# Nanobody substitutions against a putative pre-16S rRNA nuclease

The target is a putative pre-16S rRNA nuclease from unclassified Candidatus Saccharibacteria.

Target sequence: MDAKQLLGLDVGLARTGVARASAVARQAEPLMTIETSKALGTLAELIEKQSIGIIVVGLPRNLQGEDTDQTRWVRKWVKEAKAAVEVPFYWQDEALTTVIARAGAVAHKKPRDVDALAAAIILQDFLDTPEAERVIC

Starting nanobody, numbered sequentially along the chain: QVQLVESGGGLVQAGGTLKLSCAASGSISIIYARAWYRQAPGKQRELVASITRKDVTKYADSVKGRFTISKDNAENTLYLRMNSLKPEDTAVYYCKAFIFSSSGFRFYWGQGTQVTVSS

Modelled complex:
């Protein structure tokens, strides 16, 4: 039985939150926050060292489900990331993620963990989404 | 174990009103946040409104001023009151919740309820 790991990403202009989950446990946990400029190298390392089989990326659309400048920037970043690493990428809507992260009851962590927490919420939402409704990048 | 069940959809004429309900059942410790989403034919599923445990609400611009999200904590029930309905509001409406239970924190989706607004 293949033990697959997943990464969840909250990609920002300066910082990228990273979360991890096993496909067996299906529970996402914050892993780290990294500089976005260094994210591709860090992803390549994590993929190899932790046997990552899937990358999930938050899609920051507005409340109407429309692309914004941030959305378009993230889509471009993912296109470059797909060229650099050979695992499948999936989109995950993050319209509810900020609401949950700001509620404070899921985590009481230091401010520097906020991006990793957002990534964990994104990844958990993906894990809880029926497979037929998941969106490949 | 946790289950979300929507009700209250149907056919209504433009300008009309509907009230959707979403009952949450099962082994629930805390309902952290709840939301209504909708999906029109040929479109992606979109957030309509959300509400937190502390009653902080958010609305999509397309429904602001016409729709009201609310909750009944005693019954673990979420509501969406939809006034001044337009044909553009035609969609399947889904309830989504972020819940802490014996399984930890999980997202749950309902199966959806159809809303059809005729001109």

All structures and binding outcomes here are predictions drawn from modelled interfaces, not measurements.

## The CDR3 loop

The first variant carries F98M in the nanobody's CDR3, where the phenylalanine packs against target I100. Relative to the starting design, it weakens the predicted association. No reliable binding pose emerges, perhaps because flexible methionine supports the isoleucine less well than a flat ring does.

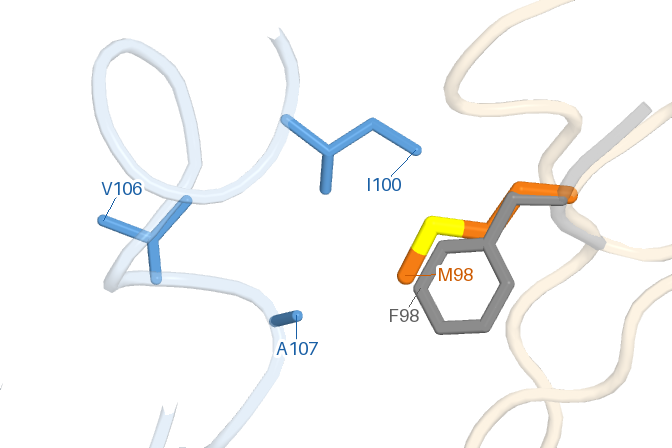
F98M near target I100, V106 and A107, with the old side chain in gray, the new in orange and target residues in blue. These views use one predicted model apiece and draw its polar contacts as dashes; the text follows the consensus of the predictions, so the two can differ.

The next variant combines F105P and F107Q. F105 rests on target V106, while F107 lies against target L96, I100, I121, Q124, D125 and D128 and hydrogen-bonds to D128 through its backbone. Predicted binding appears diminished, and the pose is uncertain. Proline constrains the loop and glutamine puts a polar amide beside hydrocarbon side chains, so either could be responsible.

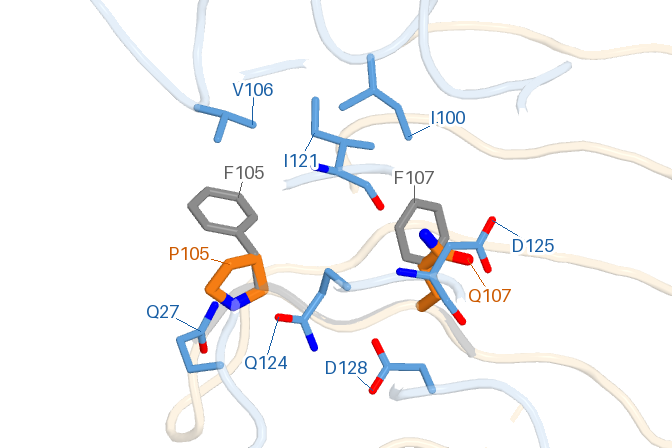
F105P and F107Q laid onto the earlier pose, near target Q27, I100, V106, I121, Q124, D125 and D128.

R106Y replaces a CDR3 arginine that hydrogen-bonds to the backbone of target R26. The computed change in binding is a decrease, with no dependable pose. Tyrosine may be unable to reproduce the reach and hydrogen bonding of arginine. The starting design remains the current lead.

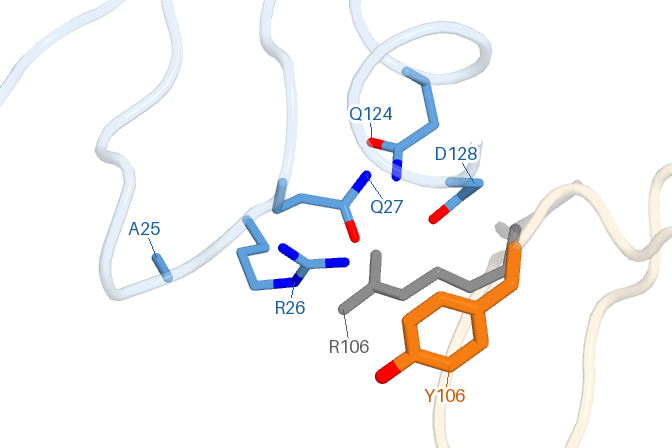
R106Y laid onto the earlier pose, near target A25, R26, Q27, Q124 and D128.

## CDR2 and CDR3 along the target helices

S50W alters a CDR2 serine that only grazes target L96 and V99. The result is a tighter predicted binder and becomes the current lead. Tryptophan packs against both residues, and framework R45 gains contact with target E133. Covering this nonpolar helical surface probably accounts for the gain.

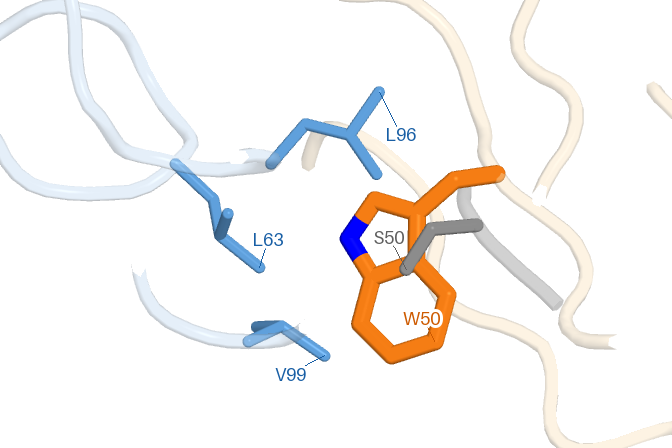
S50W near target L63, L96 and V99.

F98L and F105P are then introduced together. In the current lead, F98 sits against target I100, and F105 only brushes target Q27, H108 and Q124. Modelled binding suffers greatly, and the nanobody cannot be placed with confidence. Losing the ring at 98 and restricting the backbone at 105 are both plausible causes.

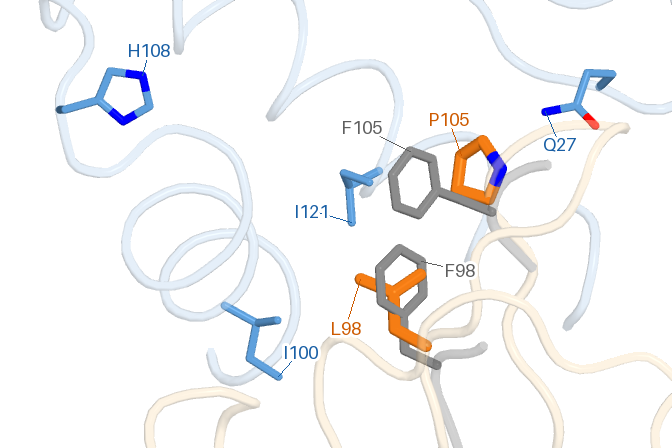
F98L and F105P near target Q27, I100, H108 and I121.

Another variant pairs W50I with F107W. W50 covers target L96 and V99, while F107 fits among target I100, I121, Q124, D125 and D128. The predicted association is much weaker than that of the current lead, and no clear pose is found. The larger indole may crowd the site at 107, although branched isoleucine at 50 could also contribute.

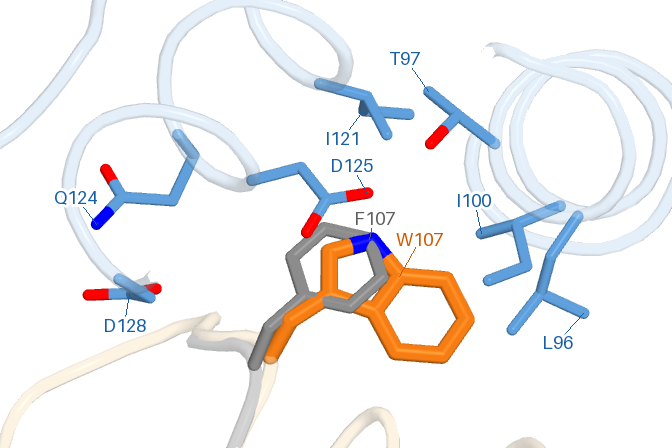
F107W laid onto the earlier pose, near target L96, T97, I100, I121, Q124, D125 and D128.

F107Y alone adds a hydroxyl to the ring lying among those same target residues. Computed binding appears sharply diminished, without a trustworthy pose. This isolates position 107 and suggests that its site has no room, or no suitable partner, for an extra polar group.

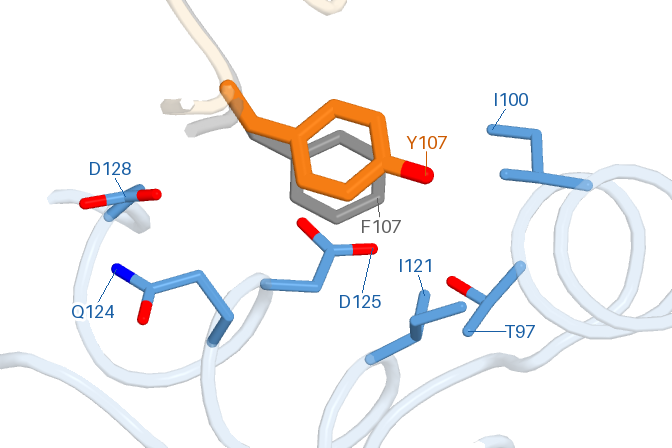
F107Y laid onto the earlier pose, near target T97, I100, I121, Q124, D125 and D128.

The following variant combines F107Y, at that same site, with S103T, at a CDR3 serine in marginal contact with target Q27. The prediction is a large decrease in binding, again with an unresolved pose. The tyrosine is sufficient to explain this, and the threonine offers no evident rescue.

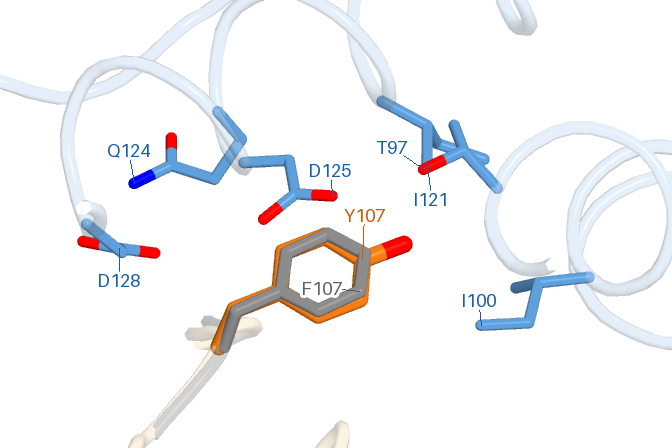
F107Y from the S103T and F107Y variant, laid onto the earlier pose near target T97, I100, I121, Q124, D125 and D128.

W50A and F105N remove the tryptophan lying on target L96 and V99 and the phenylalanine skimming target Q27, H108 and Q124. This variant is predicted to bind more tightly and becomes the current lead. A50 makes only light contact with L96 and V99, while the backbone of N105 hydrogen-bonds to target Q27. Nanobody L47, T52 and K58 now pack on target A95, A103 and V99, respectively, although R45 loses its packing on target E133. Shedding bulk may let neighbouring residues settle closer to the helix, but neither substitution can be credited separately.

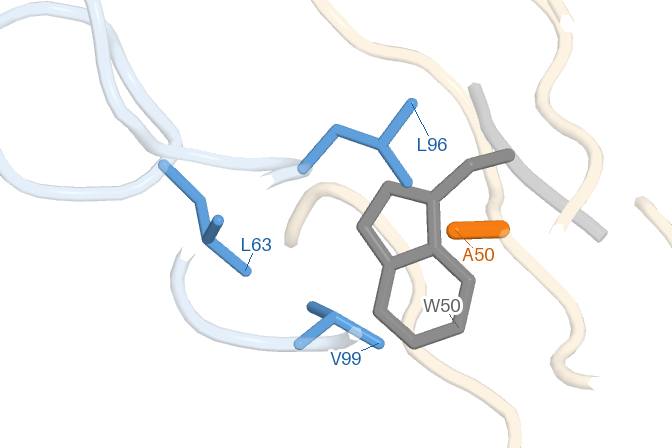
W50A, from the variant also carrying F105N, near target L63, L96 and V99.

## CDR3 beside target Q27 and I100

G104N adds a side chain to a CDR3 glycine that lightly touches target Q27. Predicted binding suffers. Asparagine makes the same marginal contact, so the contacts do not explain the loss; the loop may depend on glycine's backbone freedom.

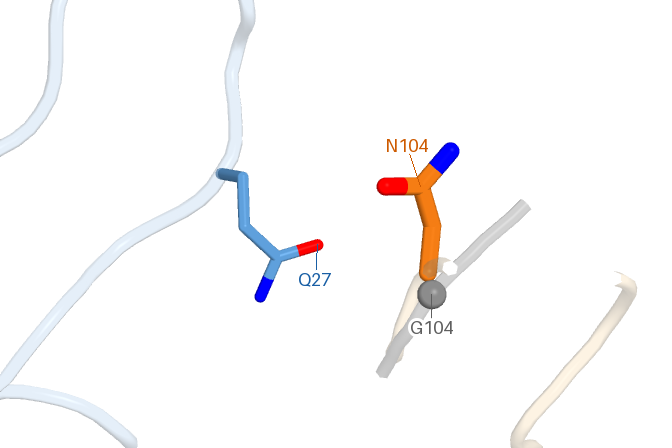
G104N near target Q27.

F98Y and N105R come next. F98 now packs against target I100 and V106, and N105 makes its backbone hydrogen bond to target Q27. The pair greatly weakens the modelled association and leaves the pose in doubt. A hydroxyl may be unwelcome against the nonpolar residues, or the long, charged arginine may disturb the loop.

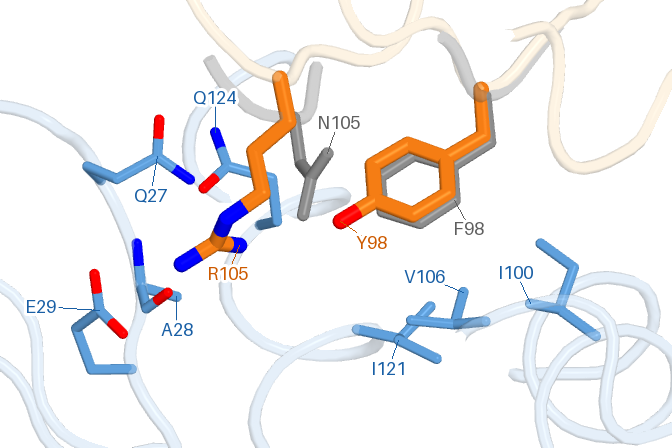
F98Y and N105R laid onto the earlier pose, near target Q27, A28, E29, I100, V106, I121 and Q124.

## Across the three CDRs

R53S shortens a CDR2 arginine that has no persistent contact with the target. Predicted binding appears enhanced, and this variant becomes the current lead. Serine makes no stable contact either, but nanobody R106 gains a hydrogen bond to the backbone of target A25 and loses its packing against target D128. The benefit is presumably indirect, and local contacts do not explain it.

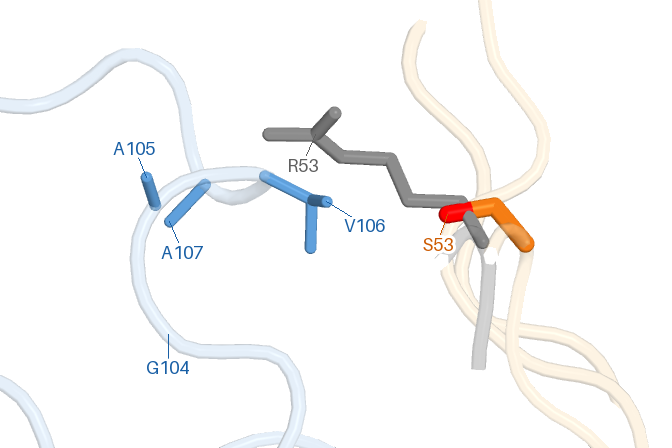
R53S near target G104, A105, V106 and A107.

Y32R is then combined with F107L. Y32, in CDR1, rests on target V106, and F107 contacts target L96, I100, I121, Q124, D125 and D128. The computed change is a steep decrease in binding, with no convincing pose. Leucine may fill the site at 107 less completely, and arginine brings charge beside a valine; their effects cannot be separated.

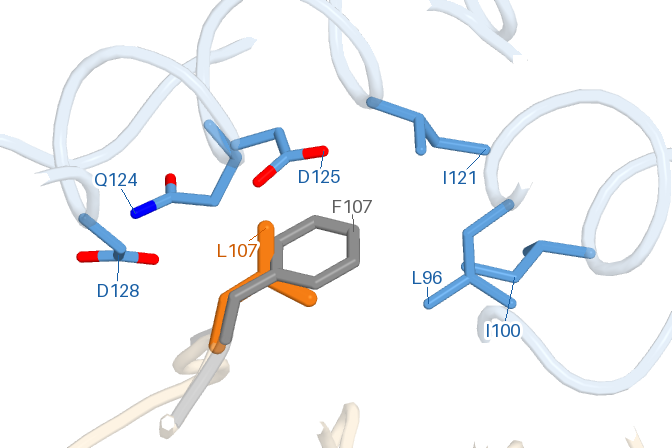
F107L from the Y32R and F107L variant, laid onto the earlier pose near target L96, I100, I121, Q124, D125 and D128.

T52F enlarges a CDR2 threonine that packs on target A103. The variant is a looser predicted binder than the current lead. The ring instead reaches target L96, V99 and I100, while nanobody Y32 loses its packing on target V106. Added hydrophobic contact in one place seems to come at the expense of the fit nearby.

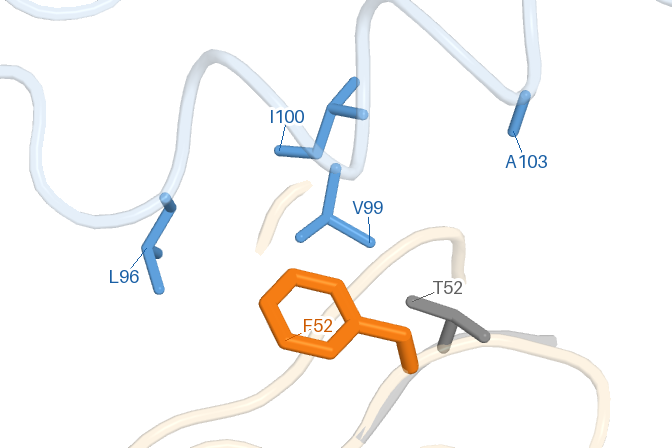
T52F near target L96, V99, I100 and A103.

A50N changes the alanine that now packs against target V99. Modelled binding suffers severely, and no pose is well supported. An amide beside this nonpolar surface probably gives up water without finding a hydrogen-bond partner.

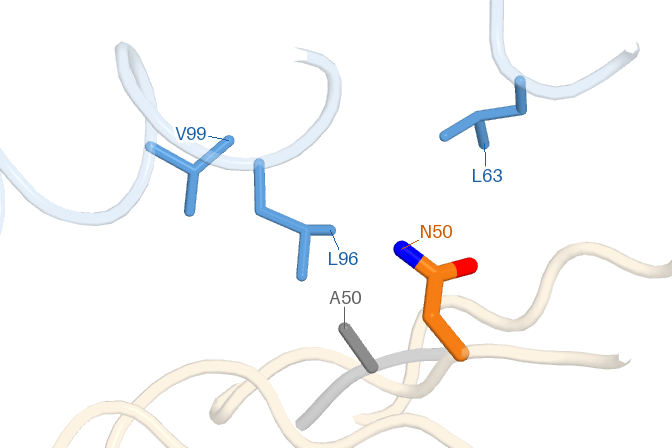
A50N near target L63, L96 and V99.

## The interface as a whole

The best design carries S50A, R53S and F105N. It is predicted to bind far better than the starting nanobody, and its modelled interface is moderately confident.

Final sequence: QVQLVESGGGLVQAGGTLKLSCAASGSISIIYARAWYRQAPGKQRELVAAITSKDVTKYADSVKGRFTISKDNAENTLYLRMNSLKPEDTAVYYCKAFIFSSSGNRFYWGQGTQVTVSS

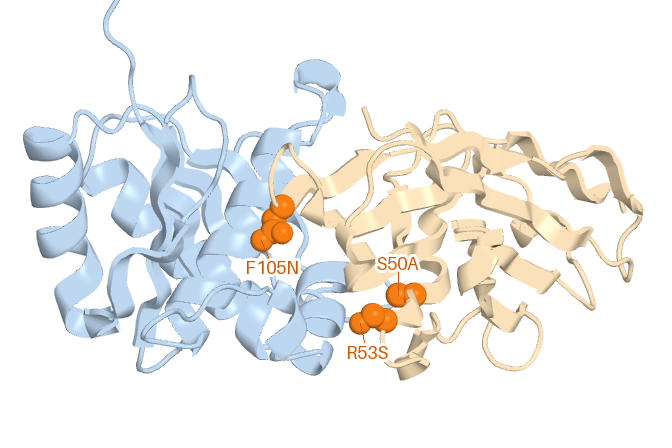
The final complex, with the target in pale blue, the nanobody in pale orange and side chains that differ from the start as orange spheres.

The predictions favor a binder that covers the target's nonpolar helical face. Nanobody F107 is central, packing against target L96, I100, I121, Q124, D125 and D128 and hydrogen-bonding to D128 through its backbone. Nanobody F98 and A33 cover target I100, while A35, L47, A50, T52 and Y32 meet target L96, A95, V99, A103 and V106, respectively. Position 50 appears to suit a nonpolar residue: tryptophan is favored over serine, and alanine with N105 is favored further.

Polar contacts surround this core. Nanobody K96, R106 and R45 form salt bridges with target D125, D128 and E133, respectively. R106 also hydrogen-bonds to the backbone of target A25, and the backbone of N105 to target Q27. Framework Q44 and D61 hydrogen-bond to target R61 and Q64.

The predictions therefore favor phenylalanine at 98 and 107, arginine at 106, glycine at 104, and compact residues at 52 and 53. They disfavor an amide at 50, a bulky ring at 52 and even an added hydroxyl at 107. Proline or arginine at 105 and arginine at 32 also warrant caution, though each appears only alongside another substitution.